User: The target is a MarR family transcriptional regulator from Actinomycetes.

Target sequence: MGGSTTSAHDGPGQALFRFVRYWSRRSIVAGHVVDPERLAHGRDVMVTEAVQALRDRGRPTVNGVAEQLGIDQSGASRFVTQAVERGYLRKISSPSDSRQKLLDVTPDGAALVQAAHEWQEAIFAELASDFSEAEIQQFHRFMERLVAAGETSSEANADRSRP

Starting binder: SRRFTPEEIDAYLEDVKDRALSVVRYAKQKGLSEPEIIFRGAVAIDHGRSLLPDQEGAPERKRRVRESFEREQAAILRAN

Co-folded model of the target and the binder:
């Protein structure tokens, strides 16, 4: 049996898919968040973070949040409304079009995302506790390169699917 | 840390289901293949369920919400 020879879909690619599924299902994260308030924070962090990212690109709309999060318009609208009610986001009129509502991050929203990022780093440090500093730096660089390559690939695929 | 009430568990899991179905509808609207749609839906529902700690009553509620999600996902995929 030649099972030791890997195809393009074996090895590190399969490991990445398993890591993503494992990360998204992690009992470690749930075990560290045994608090109803932190559970609610997770939902708001996702939406608020999306608005922060869209501000850098100049169009923080509900539709932009939907695209950023990969959820439909009605789902995005609901999550945005909840985050506004909880004080993490606010709606403002677009300077160039008063009919268009834009989203902005409040000071409480910025603090929420900052705390979540610190928590994510703490979890990673726990998981990687036996990695050397050099290994962590290399892994971080590889992750950034993969993200950048994925964004380029996504743009190329969108162009090819247009006439 | 405190235990969640049954009402908090139900509300949370219903929100998890709504989010996962929103992922499924988005992926279908974008014309992704059914395997990709199912994969994204599975990631979303399992992630949300895993964040709720197992306490009395939670495992059964997690199971029921997953079954409900699977039924609604199937209905979405059958629709044109």

Reply: Every structure and every effect on binding here is computed rather than measured, and reflects how a structure prediction model judges the interface.

User: What does Lys30His do to the binder in the first round?

Reply: Predicted binding is much weaker. Lys30, on the binder's first helix, only grazes target Glu67, yet with histidine the binder cannot be placed reliably. A long, positive side chain may matter near that acid, though so faint a contact hardly explains the size of the drop.

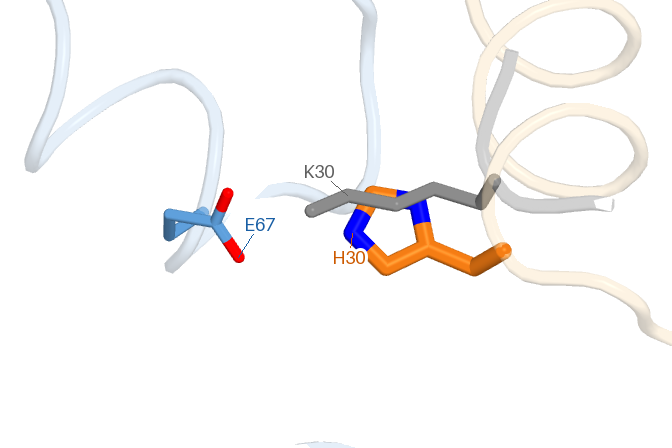
Lys30His is shown near target Glu67, with the old side chain gray, the new one orange and the target residue blue. Here and below, any dashes link polar atoms that lie close in one sampled model; the discussion ignores those that don't recur across predictions.

User: What about Phe39Trp?

Reply: It ranks lower than the starting design. Phe39, on the second helix, rests against target Arg21, whereas the larger tryptophan finds no lasting partner. The binder shifts: its Leu51 gains contact with target Arg25 and Ile28, but its Arg2 leaves target Pro36 and its His47 leaves target Ser24.

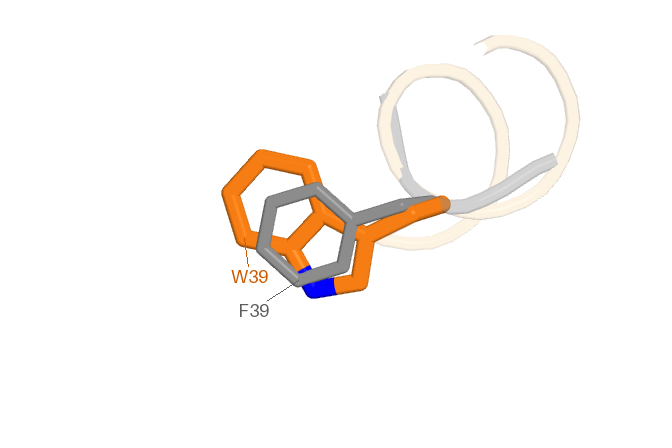
Phe39Trp is shown with the old binder superimposed on the new pose.

User: How does Asp15Leu fare?

Reply: Predicted affinity decreases sharply. Asp15, on the first helix, forms a salt bridge with target Arg43. Leucine is roughly similar in size but uncharged, so losing that pairing probably explains why no dependable complex emerges.

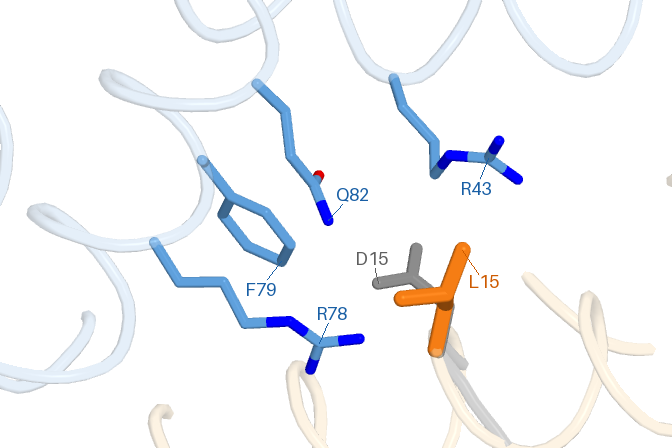
Asp15Leu is overlaid on the earlier pose beside target Arg43, Arg78, Phe79 and Gln82.

User: And Ser22Gln?

Reply: The calculation strongly disfavors it. Ser22, on the first helix, lies against target Ile71 and hydrogen-bonds with target Asp72, including backbone to backbone. Chains this close probably leave little room for glutamine, and the variant's placement becomes uncertain.

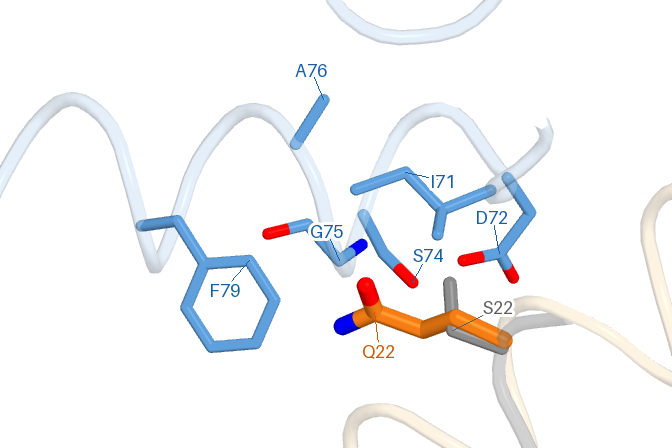
Ser22Gln is overlaid on the earlier pose near target Ile71, Asp72, Gly75 and Phe79.

User: What happens with Tyr12Leu?

Reply: The binder is predicted to bind far more weakly. Tyr12, on the first helix, leans on target Leu39, and with leucine there is no trustworthy arrangement. Hydrophobic character alone seems insufficient, perhaps because the ring's reach and breadth matter.

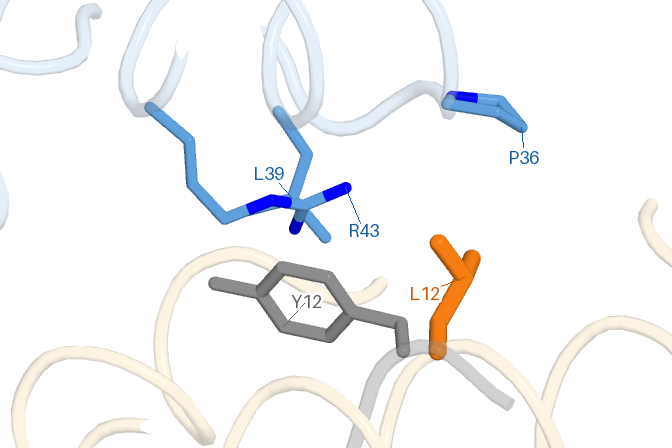
Tyr12Leu appears with target Pro36, Leu39 and Arg43.

User: And Tyr12Asp, at the same position?

Reply: This ranks far lower too, again without a reliable pose. Aspartate offers target Leu39 a short, charged group in place of a ring, and nearby target Arg43 apparently does not compensate. Both replacements suggest a need for the large aromatic surface.

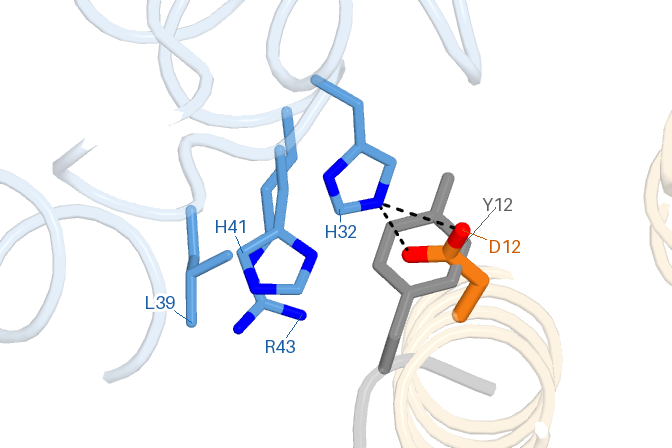
Tyr12Asp appears with target His32, Leu39, His41 and Arg43.

User: What does Phe39Asp + Asp46Trp do?

Reply: Predicted binding is much weaker, so the starting design remains the current lead. These second-helix replacements remove both the ring against target Arg21 and the acid that pairs with target Arg25. No convincing complex forms, and the effect cannot be divided between them.

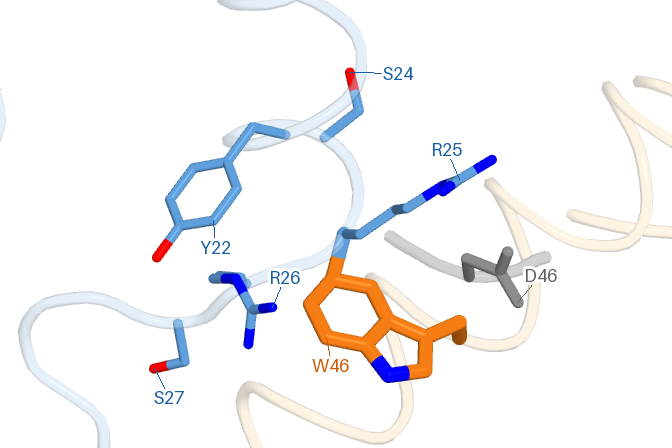
Asp46Trp is shown among target Tyr22, Ser24, Arg25, Arg26 and Ser27.

User: How about Arg19Tyr?

Reply: It is predicted to bind more tightly and becomes the current lead. Arg19, on the first helix, touches target Met46 and Phe79; tyrosine keeps both and adds target Arg43 and Ile71. A neutral ring plausibly suits this largely hydrophobic patch and avoids a positive charge beside target Arg43. The gain comes even though binder Arg2 loses target Pro36 and binder Arg66 approaches the like-charged target Arg21.

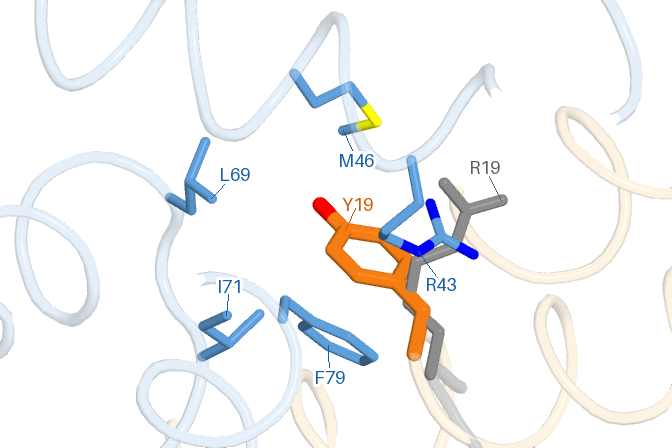
Arg19Tyr is shown with target Arg43, Met46, Leu69, Ile71 and Phe79.

User: What does Val43Tyr do on that background?

Reply: Predicted affinity increases, so the current lead now carries Tyr19 and Tyr43. The valine, on the second helix, sits against target Val20, while tyrosine merely brushes target Ser24. The pose moves, bringing binder Arg2 against target Pro36 and binder Asp18 against target Arg78. Meanwhile, binder Ser22 loses some hydrogen bonding to target Asp72, and binder Asp46 stops packing against target Arg25. The repositioning may be responsible, but the contacts give no clear reason.

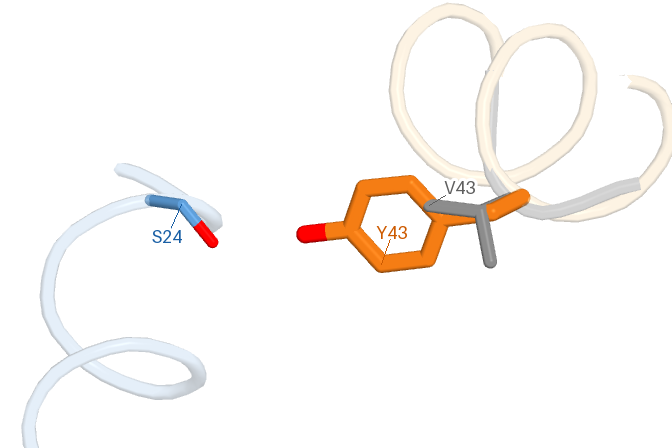
Val43Tyr appears near target Ser24, with the old binder superimposed on the new pose.

User: What comes of Ser1Gln?

Reply: Predicted binding is essentially unchanged, and the replacement is not kept. Serine, at the tip of the binder's opening loop, contacts target Val33 and Asp35; glutamine only skims target Gly31 and Val34. Those terminal contacts seem to matter little.

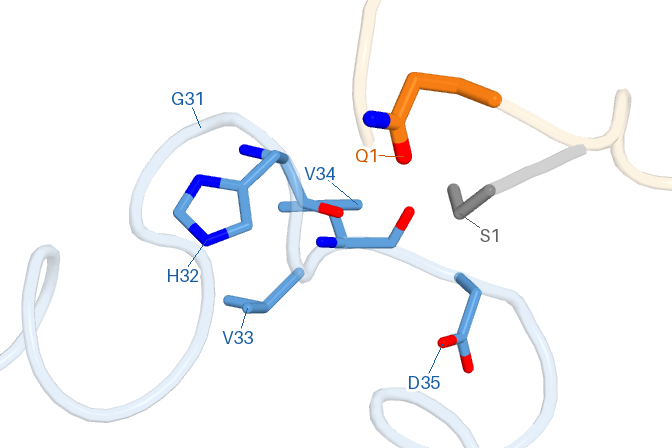
Ser1Gln is shown beside the target stretch from Gly31 to Asp35.

User: And the round with Phe4Met + Tyr43His?

Reply: The pair is favored by the calculation, and both join Tyr19 in the current lead. In the opening loop, flexible Met4 keeps phenylalanine's contacts with target Pro36 and Leu39 but drops target Asp35. His43 gives up tyrosine's faint touch on target Ser24 and has no steady partner. Binder Asp18 also trades its salt bridge and packing with target Arg78 for contact with target Phe79. Neither replacement can be credited alone.

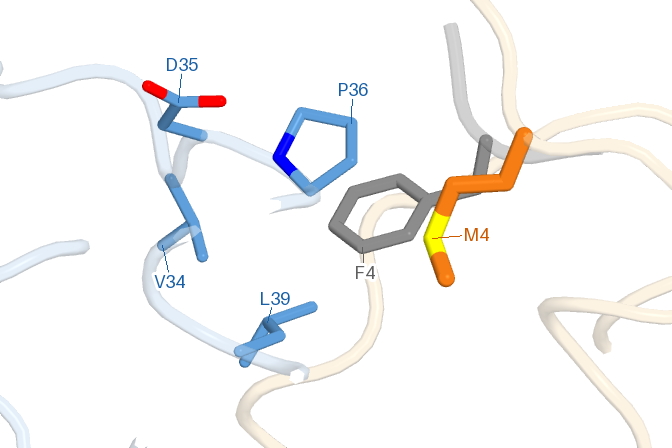
Phe4Met appears with target Val34, Asp35, Pro36 and Leu39.

User: How does Ser50Gln compare?

Reply: It ranks about level with the current lead, which keeps serine. Ser50, on the second helix, hydrogen-bonds to target Arg25, whereas glutamine lightly touches target Arg25 and Ile28. That hydrogen bond therefore looks dispensable.

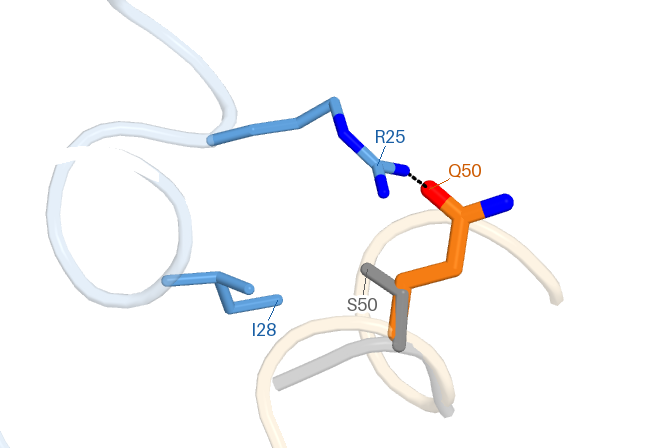
Ser50Gln is shown beside target Arg25 and Ile28.

User: What about Pro53Ala?

Reply: Predicted affinity decreases steeply, and the binder has no well-defined placement. Pro53, in the loop after the second helix, makes only glancing contact with target Val34 and Leu39. That explains little, but proline's restricted backbone may hold the loop in shape.

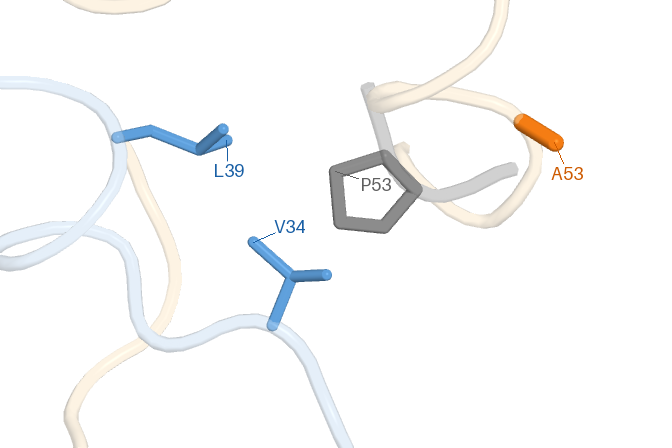
Pro53Ala is overlaid on the earlier pose near target Val34 and Leu39.

User: What does Arg25Val + Pro53Met give?

Reply: It is heavily disfavored by the calculation, with no credible pose. Binder Arg25, on the first helix, forms a salt bridge with target Asp72 despite lying near the positive target Arg78, and valine cannot make that pairing. However, the loop proline is also gone, and replacing it with alanine alone is already very costly, so the bridge's importance stays unresolved.

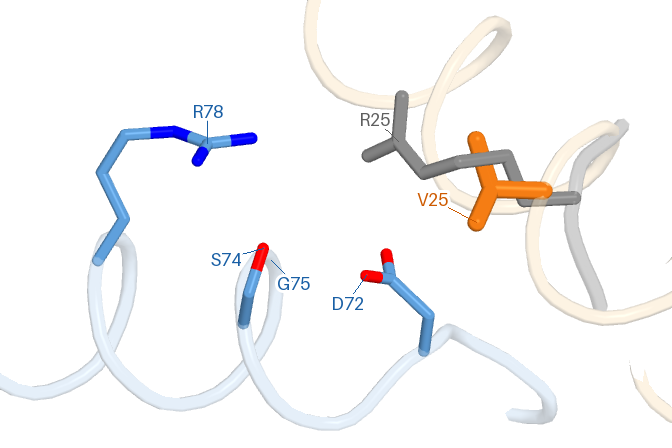
Arg25Val appears with target Asp72, Ser74, Gly75 and Arg78.

User: How does Arg2Trp turn out?

Reply: Predicted binding is weaker than for the current lead. Arg2, in the opening loop, lies against target Pro36 and forms a salt bridge with target Glu37. Tryptophan spreads along target Val33 through Pro36, but the wider contact apparently does not repay the lost charge pair.

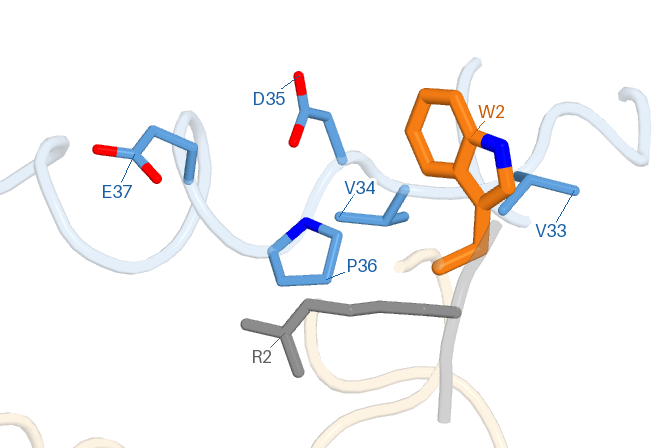
Arg2Trp is shown along the target stretch from Val33 to Glu37.

User: And Val23Gly?

Reply: It ranks lower and is not carried forward. Either residue just grazes target Gly70 and Ile71. Binder Asp18 even regains its salt bridge with target Arg78, and binder Ser22 its lost hydrogen bonds with target Asp72, so the contacts do not explain the result. Glycine's flexibility may destabilize the first helix, where it sits.

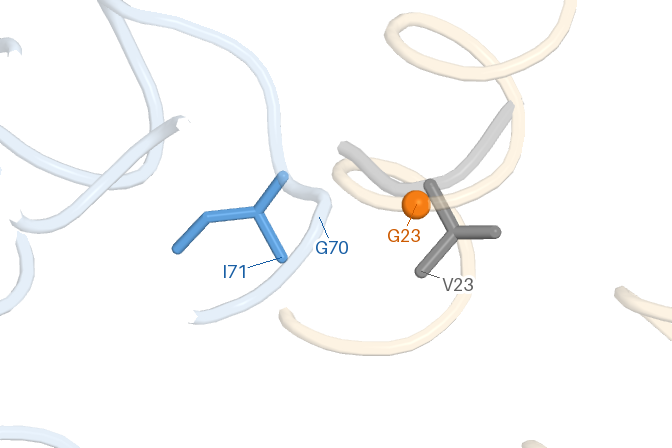
Val23Gly appears beside target Gly70 and Ile71.

User: Which design is best overall, and what does this target want from a binder?

Reply: The best carries Phe4Met + Arg19Tyr + Val43His and ranks far higher than the start, with a confidently predicted interface.

Final binder: SRRMTPEEIDAYLEDVKDYALSVVRYAKQKGLSEPEIIFRGAHAIDHGRSLLPDQEGAPERKRRVRESFEREQAAILRAN

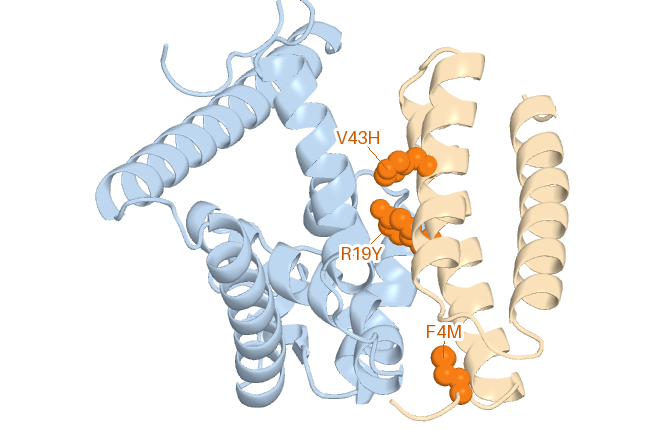
The whole final complex shows the target in pale blue, the binder in pale orange and the side chains that differ from the start as orange spheres.

The predictions favor an interface carried mainly by the binder's first helix: tyrosine at 12 against target Leu39, an acid at 15 facing target Arg43, and tyrosine at 19 among target Met46, Ile71 and Phe79. They also favor a small serine at 22 beside target Asp72 and lysine at 30, which in the final design forms a salt bridge with target Glu67. Binder Arg25 and Tyr26 contact the same region, though neither is changed alone.

In the binder's opening loop, they favor arginine at 2 for target Glu37 and accommodate methionine at 4 against target Pro36 and Leu39. Binder positions 1, 43 and 50 allow some variation. The calculations argue against removing the charges at binder positions 2, 15 and 30, shrinking Tyr12, enlarging Ser22 or Phe39, putting glycine at 23, or replacing Pro53, however little those last two positions touch the target.